How does a protein grip a surface that mixes exposed backbone, oily side chains and charges? Backbone needs hydrogen-bond partners, oily groups need close packing, and charges need compensation when they leave water. This site on the leucyl/phenylalanyl-tRNA--protein transferase of Chlorobaculum tepidum poses all three problems to a nanobody.

Target: MIKVEDILRAYRHGFFPMADSREGTVSWCQPYQRAVVPLDSFRPSRSLRRVIGKKRFTIKINSVFEQVIRACSQPRSTGQETWLSEEIIKVFLKLHRLGVAHSVESWQDGELAGGLYGLSMGGAFFGESMFFFRSDASKVAFAWLVGYLKRKGYLLLDAQIMNPHLESLGAIEIPHEEYMVQLERALGKKISFV

Starting nanobody: QVQLQESGGGLVQAGESLRLSCAASGGISSLKAMGWFRQAPGKEREFVASINLRREIIYAMDFVKGRFTISRDNSKNTLYLQMNSLKPEDTAVYYCAASRSSTSQNGEEKYDYWGQGTQVTVSS

Here is the predicted structure of the unmutated complex.
């Protein structure tokens, strides 16, 4: 069983947990090239700014963390199998109760439309996963998160492993050694997400 | 076919370090993962750490964090395991393994090629 302390220690050393199935054994991952979102240079695209300007979504924080993380654990329809194991979900629920894990949620018409969750440690936010039920919902939550982190003085927004969706949102890859320098500096900050 | 040759095992005192090497030869361009497993006497073989060669991601079991480091020298097609702060419970035969599959995690059944193993003995 994974403990909260195991998660905190792993993230400080640049590892994050993954399972190869819902009941699979957890491995601790560290990519040579780490995906991050550069907070100081991030600019939302013209189309995303237009979506935000329509104000079709209301952003809430931590309203339904369990719903968010479980929505992120659902199988993808593209034939890829990606699971957050129940063991990983349970330790993240503990981290949420301890004020370390947070959700950012897009709401439309009183219903959860999309969102993301992650960990906040010092001046680093580790963006774990995102989902949407409605077009653009996760992108709006993401854009809100980036703006929020910048205003609060965060130094690092981690995205772990690159994919086309993250790339389209402005994520870049940096070498692990550079990531660790940035992470150590960020962990030295004293910032509360809420 | 792919051949794996381990070296660097031996007898060391608790608290010391040891570096294992695994040289890969043959059809190595087909490999997608390489890793280390270990087997203590009377126990099942267990995963230690691996590298997904295509995505360049390291996977490790919890017991190795902070003590063991897996790495690779691309120019020599060599996998390394740096083992620091060794303990008597690290005593085992260490095996290098390689896979043509992109599943580079802890399932030994997913590894197609295996070395003969190298003995690591840690005395107190």

Numbering is sequential along each chain, without an antibody numbering scheme. Every structure and effect here is a model's prediction, plausible but untested by experiment.

At the start, the binder's CDR2 loop and adjoining framework lie along the target. Binder E56, I58 and A60 form backbone hydrogen bonds with target Y32, Q30 and W28, respectively. Each design adds substitutions to the best design so far.

## Design 1: CDR2 and CDR3

Is the nanobody predicted to bind worse after I57->M, Y59->E and N106->Y? Yes, far worse. Originally, I57 packs against target P31 and I161, Y59 rests on target C29, and N106 grazes the target around T25. The variant has no reliable pose. Replacing a ring with a charge at 59 may be costly, but the three effects cannot be separated.

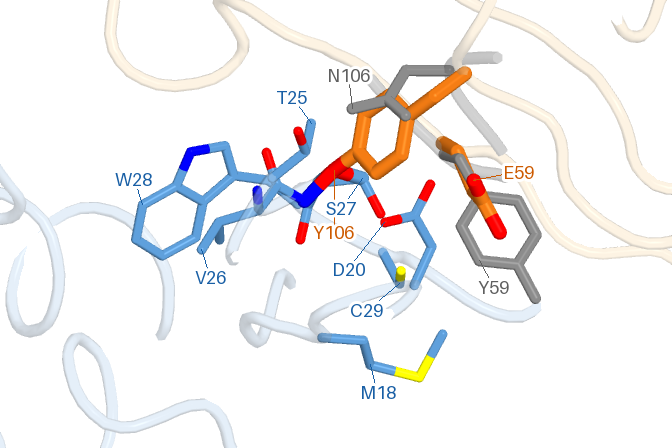
N106->Y and Y59->E are shown with target T25, S27 and C29, with old side chains gray, new ones orange and target residues blue. Here and below, any dashes link polar atoms that lie close in one sampled model; a bond that most other predictions lack is treated as absent in the text.

## Design 2: Histidine and tryptophan

Are E56->H and Y59->W bad news for predicted binding? Yes, it suffers greatly. E56 normally lies against target Y32 and Y59 against target C29, but the model cannot place this variant with confidence. Tryptophan keeps an aromatic ring at 59, though its bulk may be hard to accommodate.

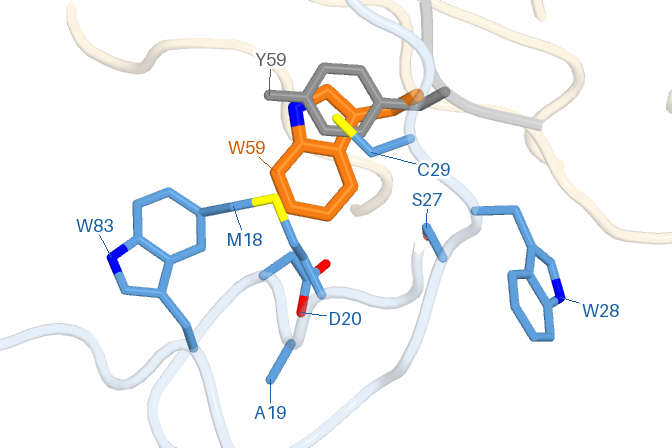
Y59->W is shown with target M18, S27, W28 and C29.

## Design 3: Leucine and isoleucine

Do I58->L and K110->I hurt predicted binding? Yes, they hurt it. I58 packs against target Q30 and Y32, while K110 in CDR3 has no lasting contact. No dependable pose emerges. Isoleucine branches closer to the backbone than leucine and favors extended strands, which may matter at 58.

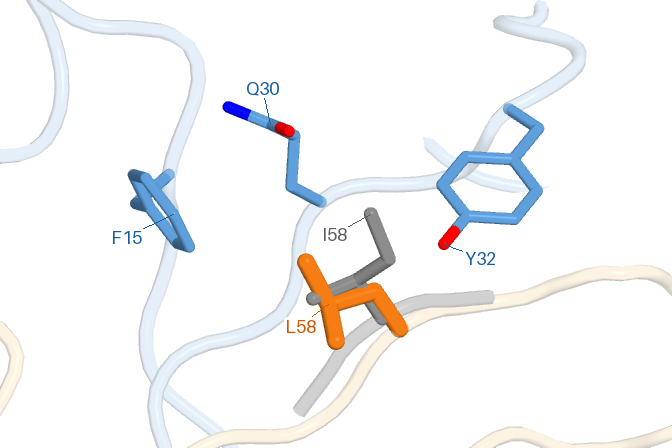
I58->L is shown with target F15, Q30 and Y32.

## Design 4: Two hydrophobic side chains

Do Y59->W and N106->I reduce the modelled hold on the target? Yes, sharply, and the pose becomes uncertain. N106 has only glancing contacts to lose, whereas Y59 packs on target C29. A second loss involving tryptophan casts suspicion on it, without isolating it.

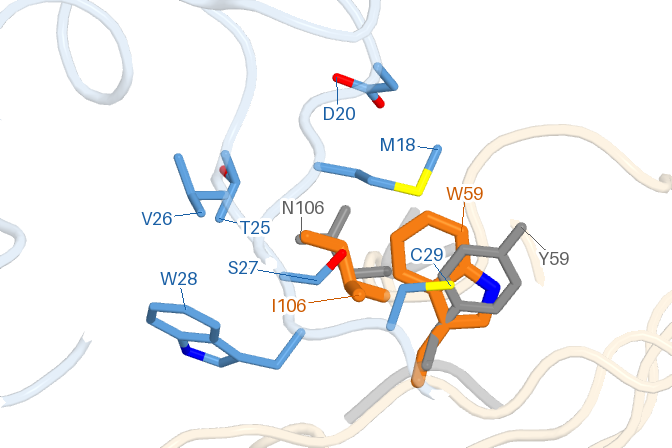
Y59->W and N106->I are shown with target D20, T25, S27 and C29.

## Design 5: Alanine and phenylalanine

Is this a worse binder, by prediction, after R55->A and Y59->F? Yes, it is worse, with no trustworthy pose. R55 in CDR2 only brushes target I161 and M162, and phenylalanine keeps the ring that meets target C29. The missing charge or hydroxyl may matter, but the contacts do not say which.

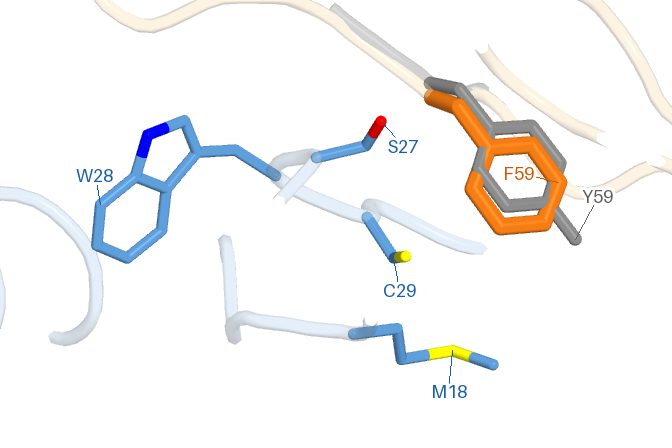
Y59->F is shown with target M18, S27, W28 and C29.

## Design 6: Tyrosine and glycine

Do R55->Y and Q105->G spell trouble for predicted binding? Yes, it falls steeply, and no settled pose remains. Glycine removes the side chain that packs against target D20 and could loosen CDR3. The loss may equally involve position 55, despite its faint original contacts.

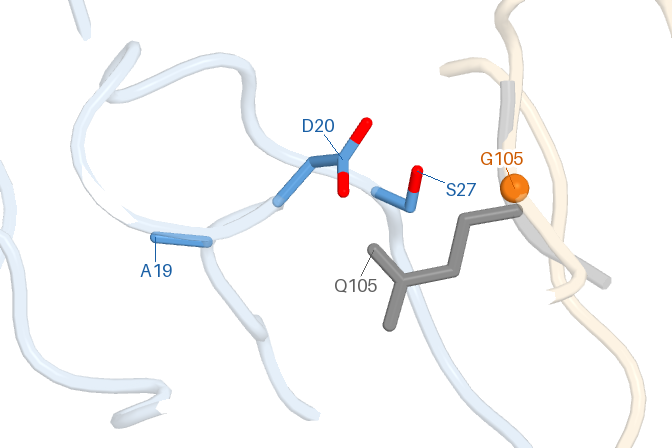
Q105->G is shown with target A19, D20 and S27.

## Design 7: Relocating arginine

Do R55->S, I58->R and N106->R harm computed binding? No, it is essentially unchanged, although the pose shifts. R106 packs against target T25 and S27, S55 grazes target Q30, and R58 loses the isoleucine's packing. The backbone bond to target Q30 passes from binder 58 to 57, the one to Y32 disappears, and binder Y59 moves from target C29 to F15. Gains and losses apparently balance, and the starting design stays the best so far.

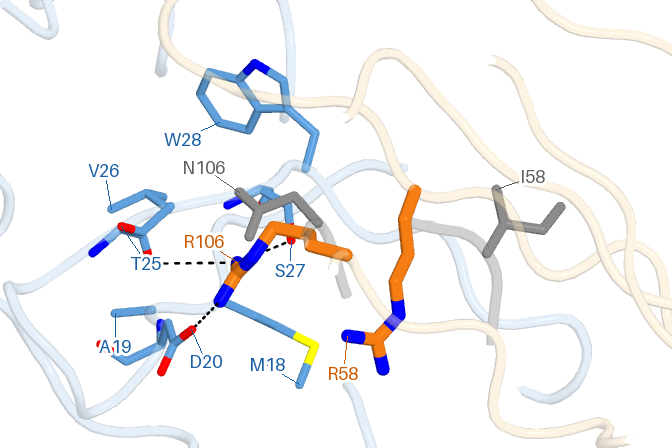
N106->R and I58->R are shown with target M18, T25, S27 and W28.

## Design 8: Positions 55, 59 and 110

Do R55->G, Y59->F and K110->S loosen the expected grip? Yes, greatly, leaving no credible pose. Of the original residues, only Y59 packs firmly, on target C29. Glycine may make CDR2 too flexible, and two positive charges also vanish, so the cause is unresolved.

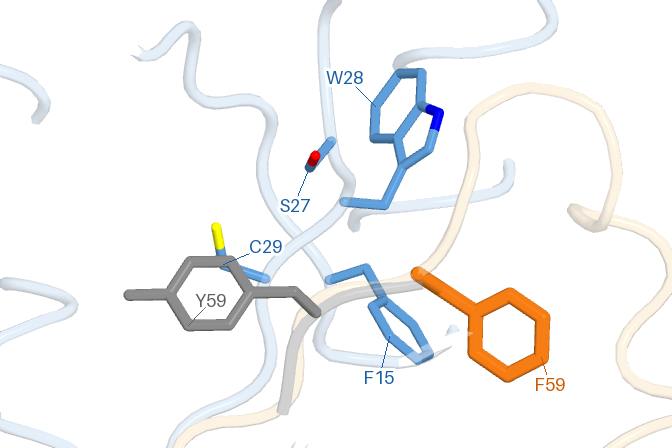
Y59->F is shown with target F15, S27, W28 and C29, with the variant laid onto the earlier design's pose.

## Design 9: Aspartate and methionine

Is the nanobody expected to bind worse after N52->D and I57->M? No, it binds better, and both substitutions carry forward. M57 keeps the contacts with target P31 and I161 and adds C29 and Q30, while binder K65 gains packing on target A10. Position 52 makes no steady contact either way. Methionine's flexible reach is a plausible explanation, though it accompanies a loss in design 1 and is never tested alone.

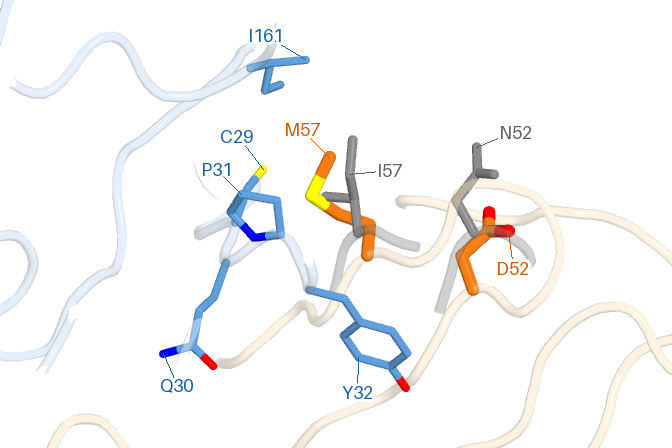
I57->M and N52->D are shown with target C29, Q30, P31, Y32 and I161.

## Design 10: Three smaller side chains

Are E56->D, I58->T and Y59->F bad for modelled binding? Yes, it suffers. D56 keeps the contacts with target Y32, and F59 adds target M18 to S27 and C29. T58 gains a hydrogen bond to the backbone of target Q30 but gives up packing on Q30 and F15. Binder Q105 also loses a hydrogen bond to target D20. The new polar contact may not repay the lost packing.

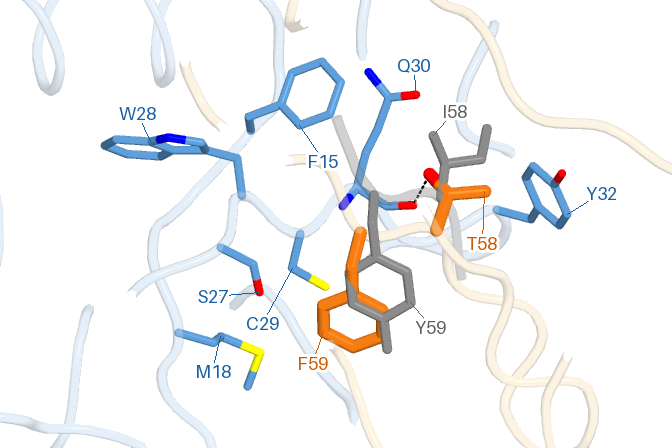
I58->T and Y59->F are shown with target F15, M18, C29 and Q30.

## Design 11: Isoleucine and arginine

Do E56->I and Y59->R hurt predicted binding? Yes, badly, and the pose is unresolved. E56 lies on target Y32, and Y59 covers target S27 and C29. Arginine puts a flexible, charged chain where a ring meets uncharged residues, which may be a poor match.

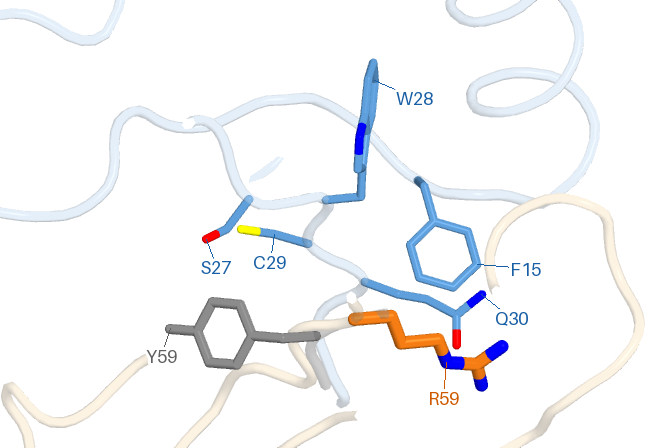
Y59->R is shown with target F15, S27, W28 and C29.

## Design 12: Alanine and histidine

Do I51->A and Y59->H weaken the computed hold? Yes, by a wide margin, with no convincing pose. Alanine removes most of the side chain touching target Y32, and histidine offers target S27 and C29 a smaller, more polar ring. Either could reduce packing.

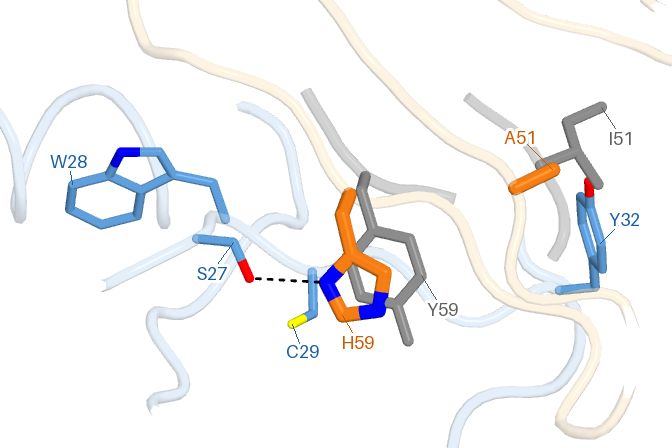
Y59->H and I51->A are shown with target S27, C29 and Y32.

## Design 13: Three neighbors

Is predicted binding poorer after M57->L, I58->Y and Y59->P? Yes, far poorer, and the model finds no reliable placement. The original trio packs along target S27 and C29 through Y32. Proline lacks a backbone NH and tends to disrupt strands, so it may disturb the neighboring backbone bonds, although both other side chains change shape too.

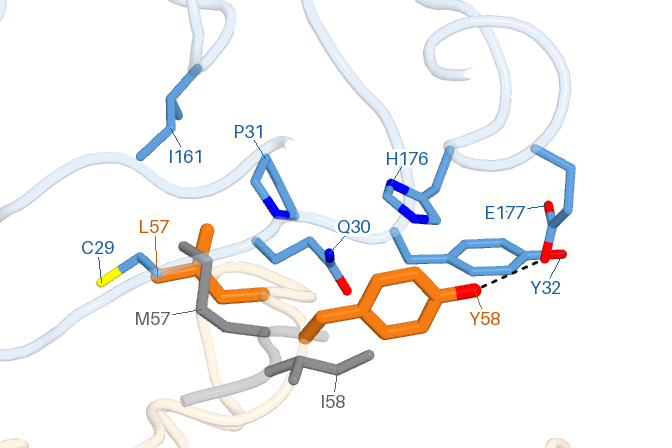
I58->Y and M57->L are shown with target Q30, P31, Y32 and I161.

## Design 14: Across both loops

Are L53->F, E56->Q and G107->R bad news for expected binding? No, it rises, and all three join the best design so far. Where G107 has no steady contact, R107 forms a salt bridge with target E23. Q56 preserves the backbone bond and packing with target Y32, and position 53 still makes no lasting contact. The new charge pair may help, even as binder Q105 loses its hydrogen bond to target D20.

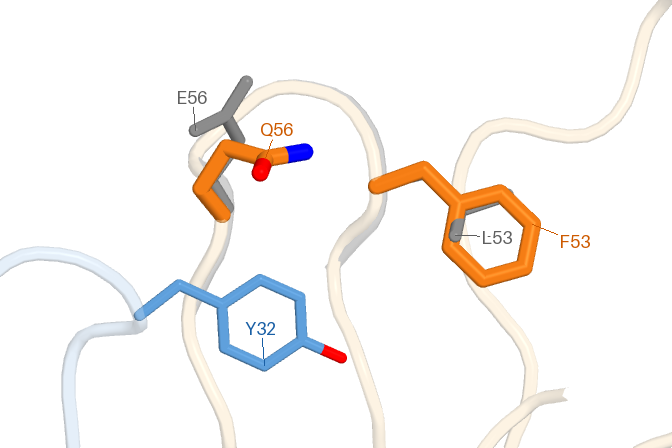
E56->Q and L53->F are shown with target Y32.

## Design 15: Threonine and lysine

Do I51->T and S104->K damage modelled binding? No, they help, and both are kept. I51 by now only skims target Y32, whereas T51 hydrogen-bonds to it, and binder D52 gains a backbone hydrogen bond to the same residue. Position 104 has no steady contact before or after. Better polar pairing around the target tyrosine is the likeliest explanation.

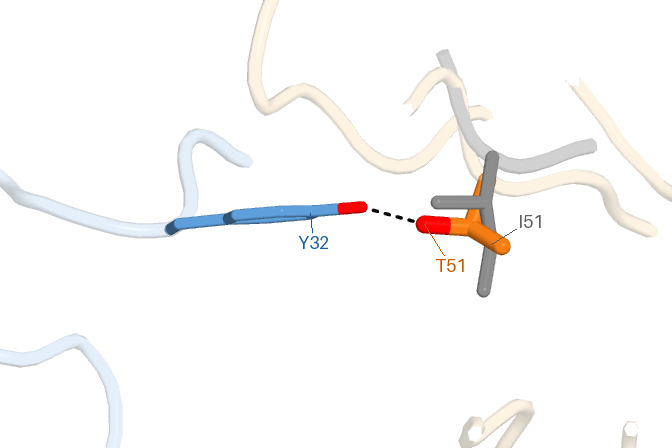
I51->T is shown with target Y32.

## Design 16: Glycine and alanine

Do M57->G and T103->A reduce the predicted hold? Yes, drastically, and the pose is uncertain. Glycine removes the side chain spanning target C29, Q30, P31 and I161, and makes the backbone more flexible. T103 has no steady contact, so position 57 is the stronger suspect.

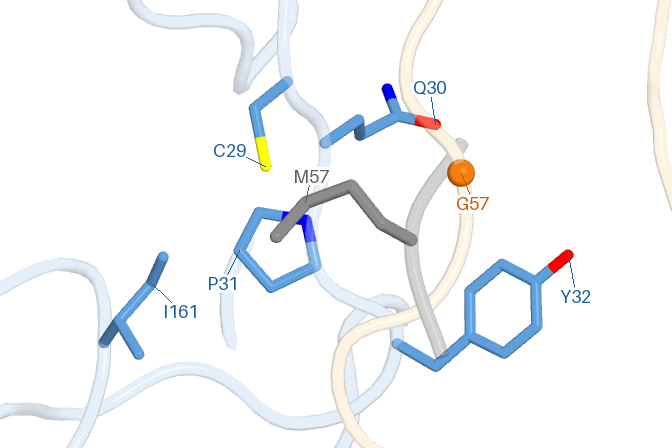
M57->G is shown with target C29, Q30, P31 and I161.

## Design 17: Glutamine and tyrosine

Is the nanobody predicted to bind worse after I58->Q and R107->Y? Yes, far worse. Q58 keeps the backbone bond to target Q30 and the packing on Y32, but loses F15. R107, now hydrogen-bonded to target T25, gives way to a tyrosine that just grazes target D20. Both losses may contribute.

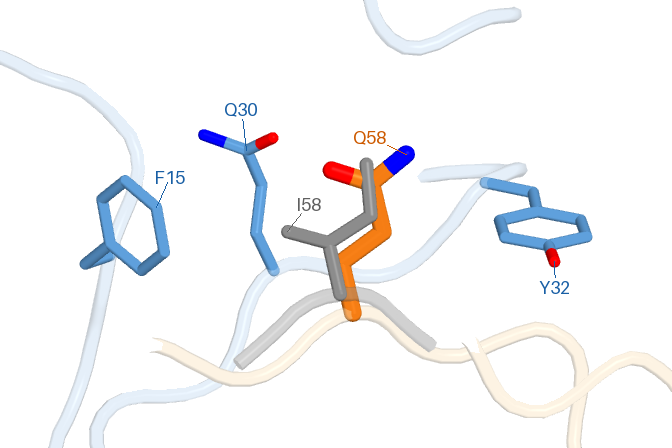
I58->Q is shown with target F15, Q30 and Y32.

## What the target favors

The best overall is design 15, carrying I51->T, N52->D, L53->F, E56->Q, I57->M, S104->K and G107->R. It is predicted to bind far better than the start, with moderate confidence in its interface.

Final nanobody: QVQLQESGGGLVQAGESLRLSCAASGGISSLKAMGWFRQAPGKEREFVASTDFRRQMIYAMDFVKGRFTISRDNSKNTLYLQMNSLKPEDTAVYYCAASRSSTKQNREEKYDYWGQGTQVTVSS

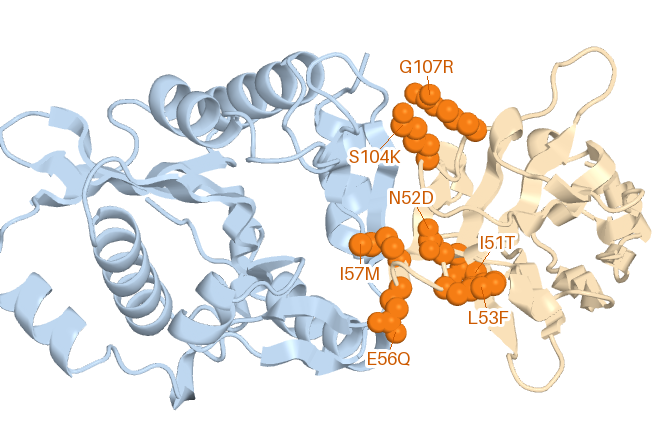
The final complex shows the target in pale blue, the binder in pale orange, and side chains that differ from the start as orange spheres.

The predictions favor a binder whose positions 56, 58 and 60 pair their backbones with target Y32, Q30 and W28. Along that stretch, they favor glutamine at 56, a long, flexible hydrophobic residue at 57 reaching target P31 and I161, isoleucine at 58 against target F15 and Y32, and tyrosine at 59 over target S27 and C29.

Around this core, they favor a small hydrogen-bonding residue at 51 for target Y32 and arginine at 107 near target E23 and T25. In the final model, binder R55 forms a salt bridge with target E81, and binder D62 forms one with target R9 despite the like charge of target D6 nearby.

The predictions argue against removing the side chain at 57, giving up the packing between 58 and target F15, or replacing Y59, since every design that does so at 59 loses ground. Because substitutions always come in groups, each of these preferences remains an inference.